The target is a peptidase A1 domain-containing protein from Pecora: MFGGVDHRYYKGELNWIPLIQAGNWIVNVDRISMRRKIIACSGGCEALVDTGTALIKGPRRLVNNIQKLIGTTPQDSKHYVSCSAVKTLPSIIFTINGINYPVPARAYILKDSRGNCYTTFKENTVRTSRETWILGDVFLRLYFSVFDRGNDRIGLARAV

The starting design is a 63-residue minibinder: QDYIAFSIPRRFAPIFKKLLKELIEERRKSGKGESSIYIVFKLFSEDDDGKSFKRIFAEIELR

Folding the sequences together gives this model.
Amino acid sequence: MFGGVDHRYYKGELNWIPLIQAGNWIVNVDRISMRRKIIACSGGCEALVDTGTALIKGPRRLVNNIQKLIGTTPQDSKHYVSCSAVKTLPSIIFTINGINYPVPARAYILKDSRGNCYTTFKENTVRTSRETWILGDVFLRLYFSVFDRGNDRIGLARAV
Amino acid sequence: QDYIAFSIPRRFAPIFKKLLKELIEERRKSGKGESSIYIVFKLFSEDDDGKSFKRIFAEIELR
């Protein structure tokens, strides 16, 4: 059967996304959803794809809404949740260039040094770009990413 | 500077070589005139406790 590679597993796996502006790794995000409902970016938004950032960051109001929907308790600049919630909380889905990229709870929930669980959505505090999302390592560790400088595009892959 | 950089979760390792080959061939076919392609890597482990636990920088000049 696989005397050669089945192209169906490659076709559609690498989704090419044009940069909104040359020089920066900023793309359009079509929407962000949870439990089959749009929770942010209903008319689209901008995201910086950044290998130098650990977390997923976004506008304060939108991040706070996500925290409410997850049901976190704020303390000491973190948003805590029961560690057992990893098994029951839904994925948060980034739709980019028409393709869904789920971030499951086991990826967006981390433990602190005391063993307490918190979500890794944080407010973007960069004054010149507070409305921009930042997709850091919490996202990037889930998806094969290609940063193509010569063609001003980012490729994201989903395995079949 | 013309380059291609990768961020690679471990689960994509089986297909990485094929994707890399295809991207290099596409670039050479584009006729951009570049004599070399700069390749940089960031590798993630699926077992990472929510931390990027390894970043490998490899610079490869392809002719």
């Amino acid at each position: 059967m696989f005397g050669g590679v089945d192209h169906r597993y490659y076709k559609g796996e690498l989704n090419w996304i044009p940069l909104i502006q040359a020089g920066n790794w900023i793309v359009n995000v079509d929407r962000i959803s949870m439990r089959r409902k749009i929770i942010a970016c209903s008319g689209g938004c901008e995201a910086l794809v950044d290998t130098g950032t650990a977390l997923i960051k976004g506008p304060r109001r939108l991040v706070n809404n996500i925290q409410k929907l997850i049901g976190t308790t704020p303390q000491d600049s973190k948003h805590y949740v029961s560690c057992s919630a990893v098994k029951t909380l839904p994925s948060i889905i980034f739709t980019i260039n028409g393709i869904n990229y789920p971030v499951p709870a086991r990826a967006y929930i981390l433990k602190d040094s005391r063993g307490n669980c918190y979500t890794t959505f944080k407010e973007n505090t960069v004054r010149t770009s507070r409305e921009t999302w930042i997709l850091g390592d919490v996202f990037l560790r889930l998806y094969f990413s290609v940063f193509d400088r010569g063609n001003d595009r980012i490729g994201l892959a989903r395995a079949v | 500077q013309d380059y291609i950089a990768f961020s690679i979760p471990r689960r994509f390792a089986p297909i990485f070589k094929k994707l890399l080959k295809e991207l290099i061939e596409e670039r050479r076919k584009s006729g951009k005139g570049e004599s070399s392609i700069y390749i940089v890597f960031k590798l993630f482990s699926e077992d990472d406790d929510g931390k990027s636990f390894k970043r490998i920088f490899a610079e490869i000049e392809l002719r």

The site centres on a target strand running from Phe144 to Asp148. The binder's first strand pairs with it through backbone hydrogen bonds, its first helix lies alongside, and its second strand reaches the target helix bearing Asp137, Leu140 and Arg141. All structures and binding effects here are computed, and none is measured. Each round modifies the incumbent, meaning the best design so far.

## Round 1: F6L

Binder Phe6, in the first strand, rests against target Phe144 and Val146. F6L is predicted to make the binder inferior to the incumbent. The variant has no reliable modelled placement, so its contacts are unknown. Leucine is still hydrophobic, which suggests that the ring's size or flat shape matters.

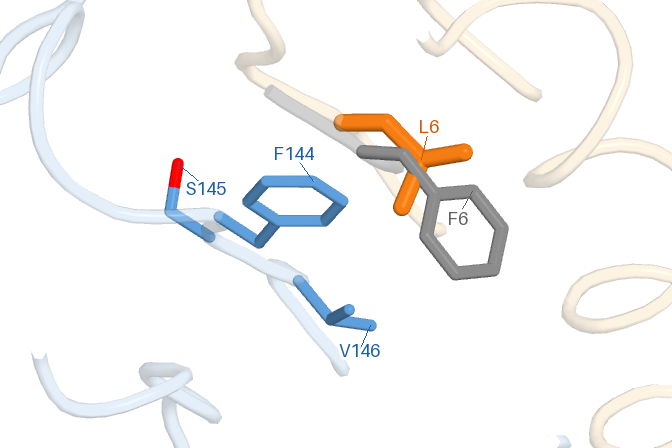
F6L beside target Phe144, Ser145 and Val146, with the old side chain gray, the new one orange and target residues blue. Dashes in these pictures mark polar contacts in a single prediction; some don't hold up in repeat predictions, and the text doesn't count them.

## Round 2: P9D

Binder Pro9 ends the first strand, nestled against target Arg141, Leu142, Tyr143 and Phe144. With P9D, the binder is expected to bind less strongly. No dependable complex emerges. Aspartate probably pays to bury its charge while giving up proline's backbone rigidity.

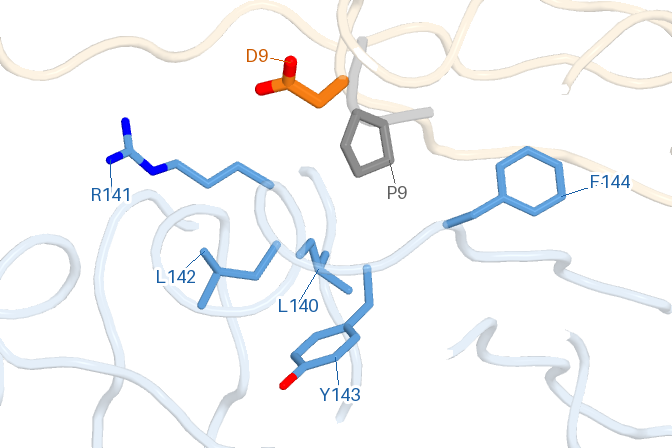
P9D with target residues Leu140 through Phe144.

## Round 3: Y3N

Binder Tyr3 lies against target Trp25 and Arg149 and shares a backbone hydrogen bond with the latter. For predicted binding, Y3N is detrimental. The model cannot place this variant confidently. Asparagine could keep the backbone bond, so the likelier loss is the broad aromatic face.

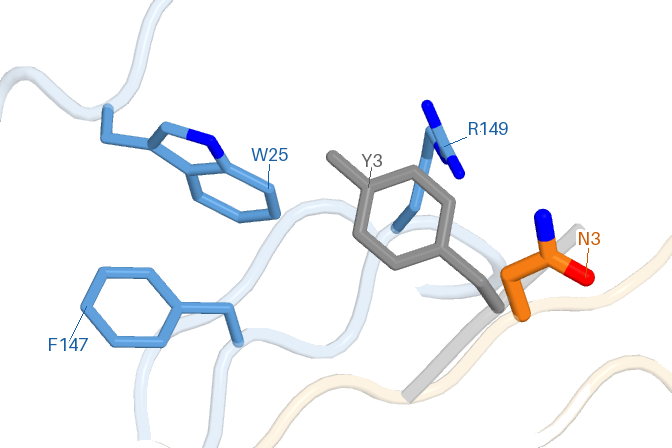
Y3N near target Trp25, Phe147 and Arg149.

## Round 4: R11Y and F44S

Binder Arg11, in the helix, hydrogen-bonds to the backbone of target Leu142, while binder Phe44, in the second strand, covers target Asp137, Leu140 and Arg141. For the double variant, predicted binding deteriorates. Its position on the target is uncertain. Losing either the arginine's hydrogen bond or the phenylalanine's bulk could be responsible.

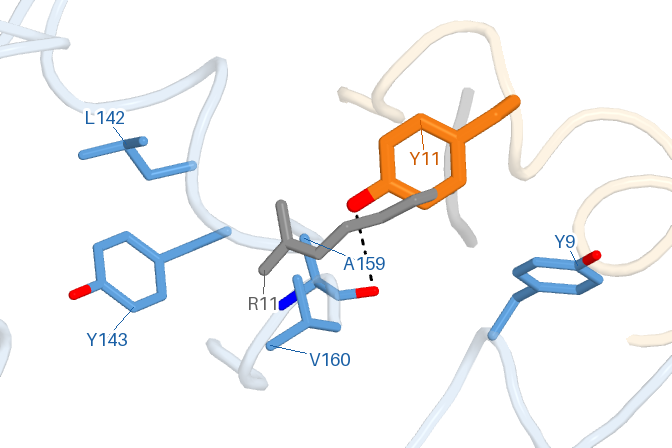
R11Y among target Tyr9, Leu142, Tyr143, Ala159 and Val160.

## Round 5: S7A and S30K

Binder Ser7 pairs through its backbone with target Ser145, and binder Ser30, in the helix, has no lasting target contact. In this variant, modelled recognition of the target is better, and it becomes the incumbent. Ala7 keeps the backbone bond, which needs no hydroxyl, and Lys30 just grazes target Asn151. These modest changes do not clearly explain the gain, and neither substitution can be credited alone.

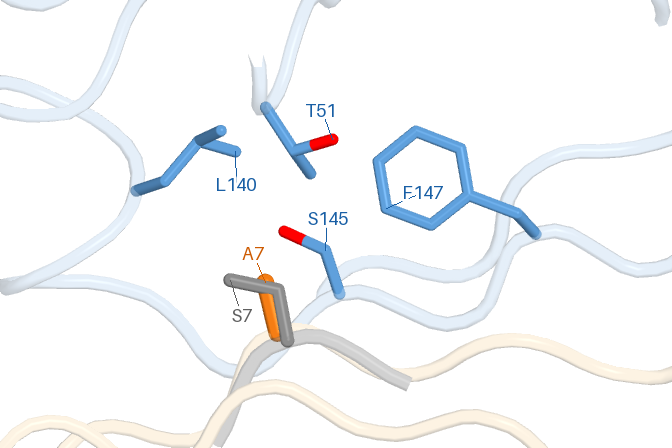
S7A with target Thr51, Leu140, Ser145 and Phe147.

## Round 6: P9V

Binder Pro9 still sits against target Arg141 through Phe144. P9V is predicted to make the binder far inferior to the incumbent. No trustworthy arrangement is found. Valine is uncharged and similar in size, so charge alone cannot explain the losses here. Proline's ring shape and backbone constraint look like the common factor.

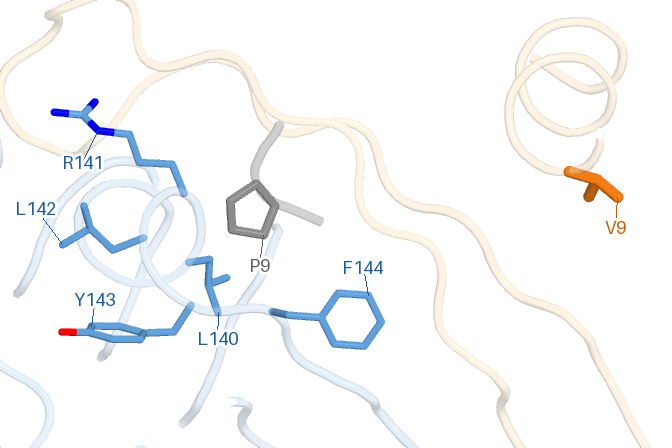
P9V laid onto the earlier design's pose, with target Leu140 through Phe144.

## Round 7: A13Q and F16E

Both positions are in the binder's helix, where Ala13 has no persistent target contact and Phe16 leans on target Phe144. Given these substitutions, the binder is expected to bind less strongly. The complex is too uncertain to read. A carboxylate replacing a ring beside Phe144 is the natural suspect, though Gln13 may contribute.

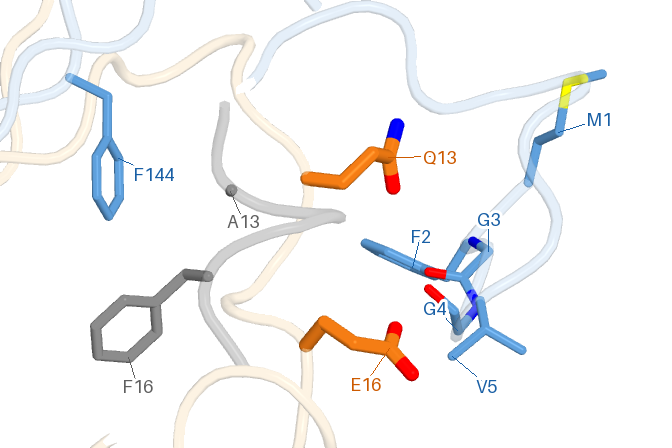
F16E and A13Q laid onto the earlier design's pose, with target Met1 through Val5 and Phe144.

## Round 8: D2E and D48Q

Binder Asp2 hydrogen-bonds to the backbone of target Gly150 and sits near the like-charged target Asp148. Binder Asp48, also in a loop, only brushes target Arg141. As far as predicted binding goes, the pair is strongly detrimental. No convincing placement results, and the old contacts do little to explain so large a loss from such mild changes.

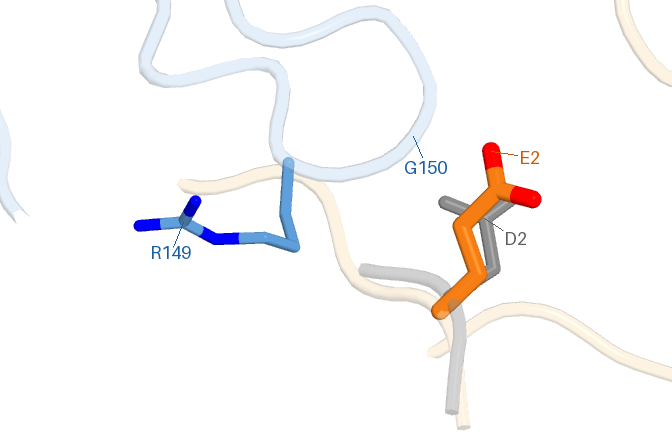
D2E beside target Arg149 and Gly150.

## Round 9: P14L

Binder Pro14 lies in the helix without a steady target contact. For the P14L variant, binding probably deteriorates in the prediction. Leu14 makes no steady contact either, so the interface offers no explanation. An effect on the binder's own shape is possible.

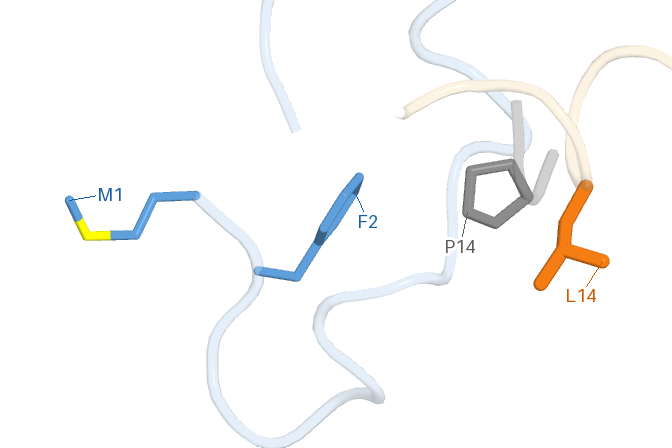
P14L with target Met1 and Phe2.

## Round 10: Y3L and K42N

Binder Tyr3 contacts target Trp25 and Arg149. Binder Lys42, in the second strand, forms a salt bridge with target Asp137 and a hydrogen bond to the backbone of target Thr51. In this variant, computed recognition is poorer. Its binding geometry is unresolved. Losing the ring would fit round 3, but asparagine also lacks lysine's charge and reach, so either change could be the cause.

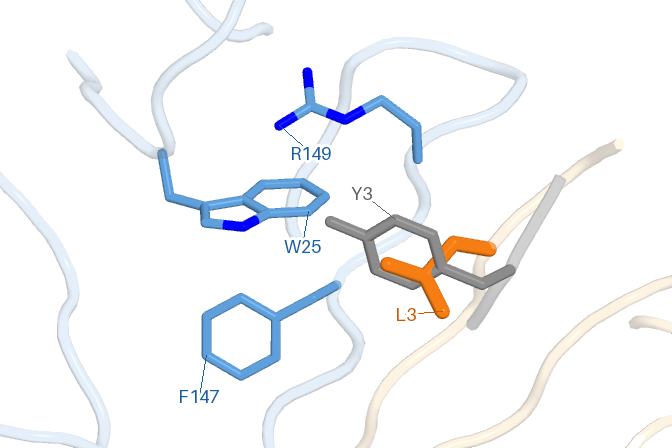
Y3L near target Trp25, Phe147 and Arg149.

## Round 11: I8K

Binder Ile8, in the first strand, touches target Phe144. I8K is predicted to leave the binder inferior to the incumbent. The model settles on no reliable complex. A charged, flexible lysine presumably fits this hydrophobic spot less well than compact isoleucine.

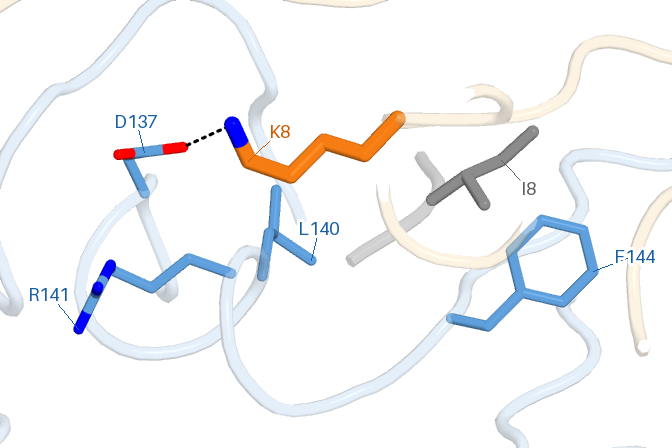
I8K with target Asp137, Leu140, Arg141 and Phe144.

## Round 12: Q1N and L23N

Binder Gln1 makes only glancing contact with target Arg149, while binder Leu23, in the helix, rests on target Trp16. With both replaced by asparagine, the binder is expected to bind much less strongly. It cannot be positioned with confidence. L23N seems the likelier cause, since asparagine is polar and favors helices poorly, but it is not tested alone.

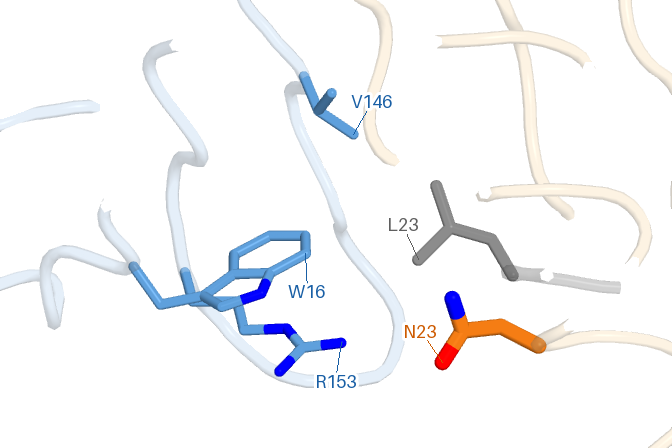
L23N laid onto the earlier design's pose, with target Trp16, Val146 and Arg153.

## Round 13: P9E

Binder Pro9 again starts out against target Arg141 through Phe144. For predicted binding, P9E is strongly detrimental. There is no credible modelled complex in which to look for a salt bridge to Arg141. Aspartate, valine and glutamate all lose here, pointing to a preference for proline itself.

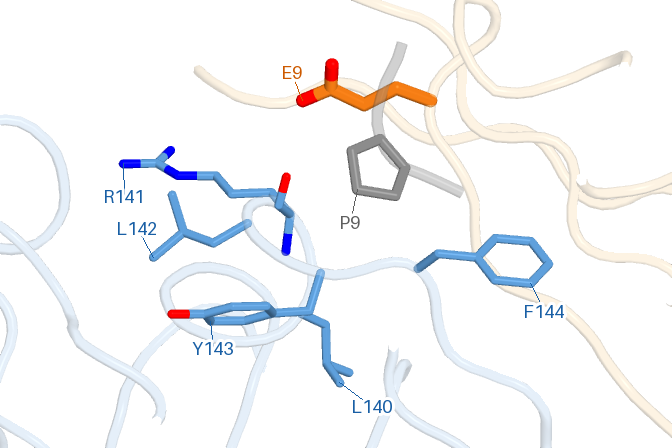
P9E with target Leu140 through Phe144.

## Round 14: I15Y

Binder Ile15, in the helix, contacts target Tyr10. For the I15Y variant, predicted binding improves greatly, and it becomes the incumbent. Tyr15 meets both Tyr9 and Tyr10 of the target. The larger ring probably covers more of this aromatic surface, and because it is the only change, the credit is clear.

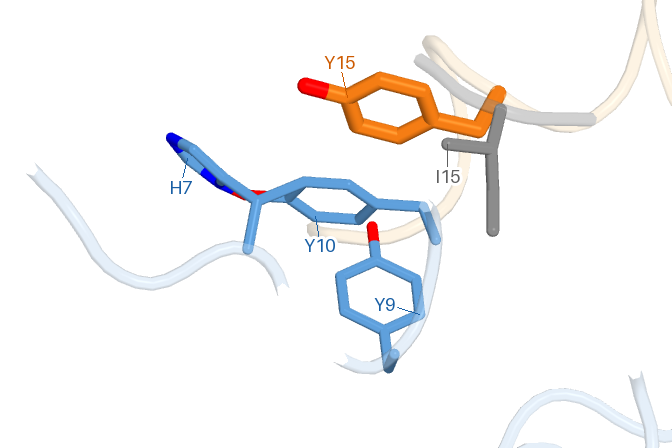
I15Y beside target His7, Tyr9 and Tyr10.

## Round 15: A5I and I8Y

Binder Ala5 both touches target Phe147 and pairs with its backbone, and binder Ile8 touches target Phe144. In the double variant, modelled recognition is much poorer.

Both new residues keep those partners, but the binder shifts. Its Pro9 loses target Leu142, Tyr143 and Phe144. New contacts form from binder Phe12 to target Ala159, binder Tyr15 to target Phe144, and binder Phe53 to target Asp137, apparently without compensating. Extra bulk at one or both positions may push the strand out of place.

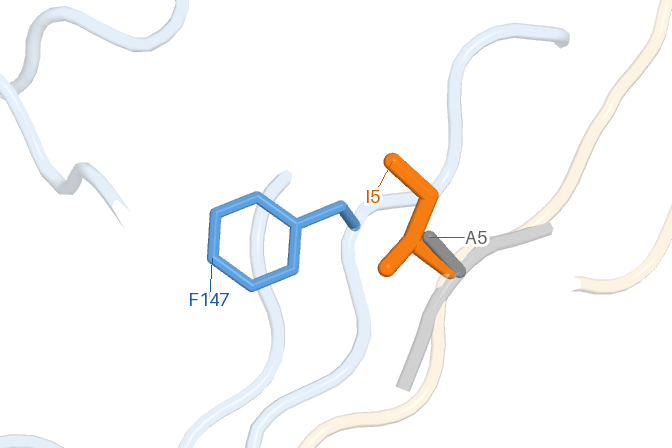
A5I against target Phe147.

## Round 16: A5I and Y15L

The incumbent has Ala5 against target Phe147 and Tyr15 against target Tyr9 and Tyr10. A5I with Y15L is predicted to make the binder far inferior. Ile5 keeps the Phe147 contacts, while Leu15 trades the tyrosines for target Gly12 and Phe144. Losing the ring is a plausible cause, given round 14. However, A5I now appears in two large losses without being isolated, so it remains suspect too.

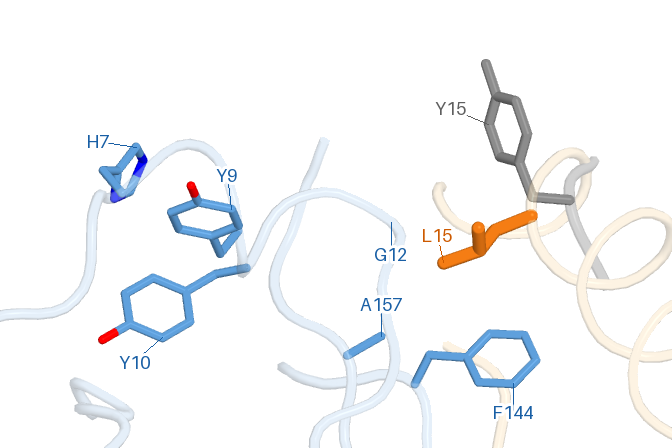
Y15L among target His7, Tyr9, Tyr10, Gly12, Phe144 and Ala157.

## Round 17: I4V and D49E

Binder Ile4, in the first strand, skims target Val146 and Phe147, and binder Asp49, in a loop, skims target Leu110 and Arg141. With these substitutions, the binder is expected to bind much less strongly. Val4 adds a faint contact with target Asp148, and Glu49 retains only the one with Arg141. Such small differences do not account for the drop.

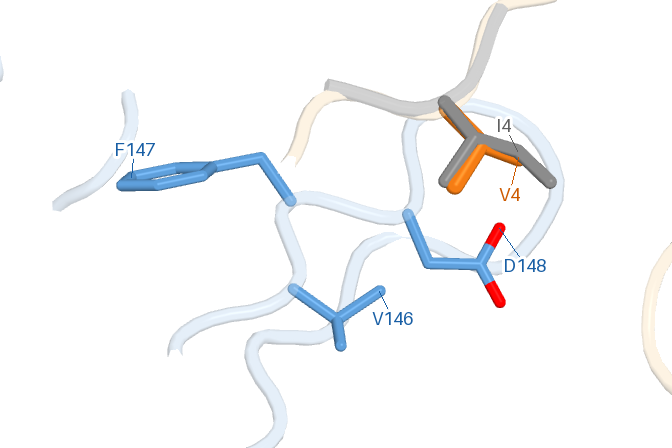
I4V beside target Val146, Phe147 and Asp148.

## Round 18: L19V and R27Y

In the binder's helix, Leu19 touches target Leu14 and Phe144. Binder Arg27 forms a salt bridge with target Asp148 but lies near the positive target Arg153. For predicted binding, the pair is beneficial, and both substitutions are kept.

Val19 retains the same partners. Tyr27 lies against target Asp148 and Gly150, hydrogen-bonding to the former and to the backbone of the latter. Elsewhere, binder Arg11 gains a hydrogen bond to the backbone of target Arg158, and binder Phe12 gains contact with target Arg158 and Ala159. Binder Asp2 loses its bond to Gly150, but it and binder Glu26 no longer sit close to the like-charged Asp148. Less repulsion and a closer fit may explain the gain, though the substitutions cannot be separated.

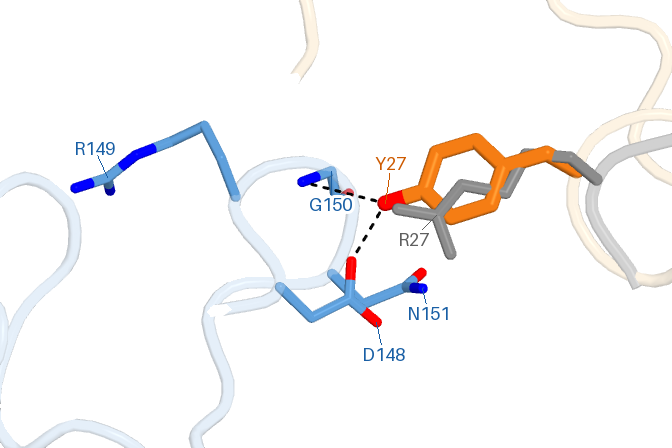
R27Y with target Asp148, Arg149, Gly150 and Asn151.

## The resulting design

The best design overall carries S7A, I15Y, L19V, R27Y and S30K: QDYIAFAIPRRFAPYFKKVLKELIEEYRKKGKGESSIYIVFKLFSEDDDGKSFKRIFAEIELR

It is predicted to bind far better than the start, with a confidently modelled interface. In this complex, binder Lys30 hydrogen-bonds to target Asn151. Binder Tyr15 now lies against target Phe144, Ala157 and Val160, so its partners in round 14 are not a fixed feature.

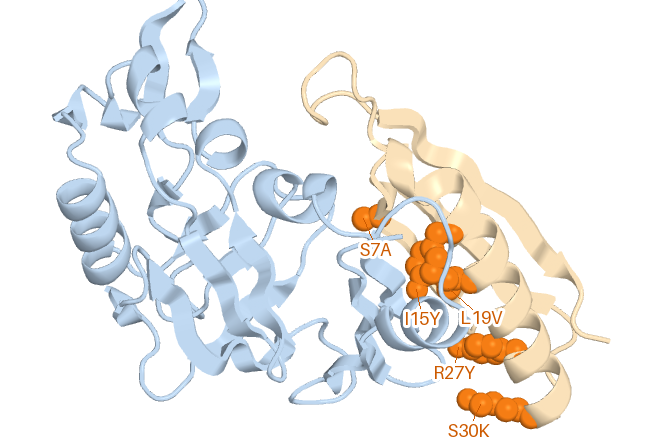
The whole final complex, with the target pale blue, the binder pale orange and side chains that differ from the start as orange spheres.

## What this target wants

The predictions favor a binder strand paired with target Ser145, Phe147 and Arg149, and a hydrophobic cluster around target Phe144. On that strand, single substitutions support aromatic rings at binder positions 3 and 6, isoleucine at 8 and especially proline at 9. Alanine suits positions 5 and 7, though that evidence comes from paired changes.

On the binder's helix, tyrosine at 15 gives the clearest predicted gain, and proline is preferred to leucine at 14. The favored design also has Phe12, Phe16 and Val19 around target Phe144, and Leu23 on target Trp16. Around the edges, binder Arg11, Tyr27 and Lys30 supply hydrogen bonds, binder Glu26 and Lys42 pair with target Arg153 and Asp137, and binder Phe44 covers the target helix. None of these supporting residues is tested alone.

The predictions argue against replacing binder Pro9, putting charged or small polar side chains into the hydrophobic contacts, or enlarging positions 5 and 8 together. Even conservative changes at the margins of the interface can come with large predicted losses.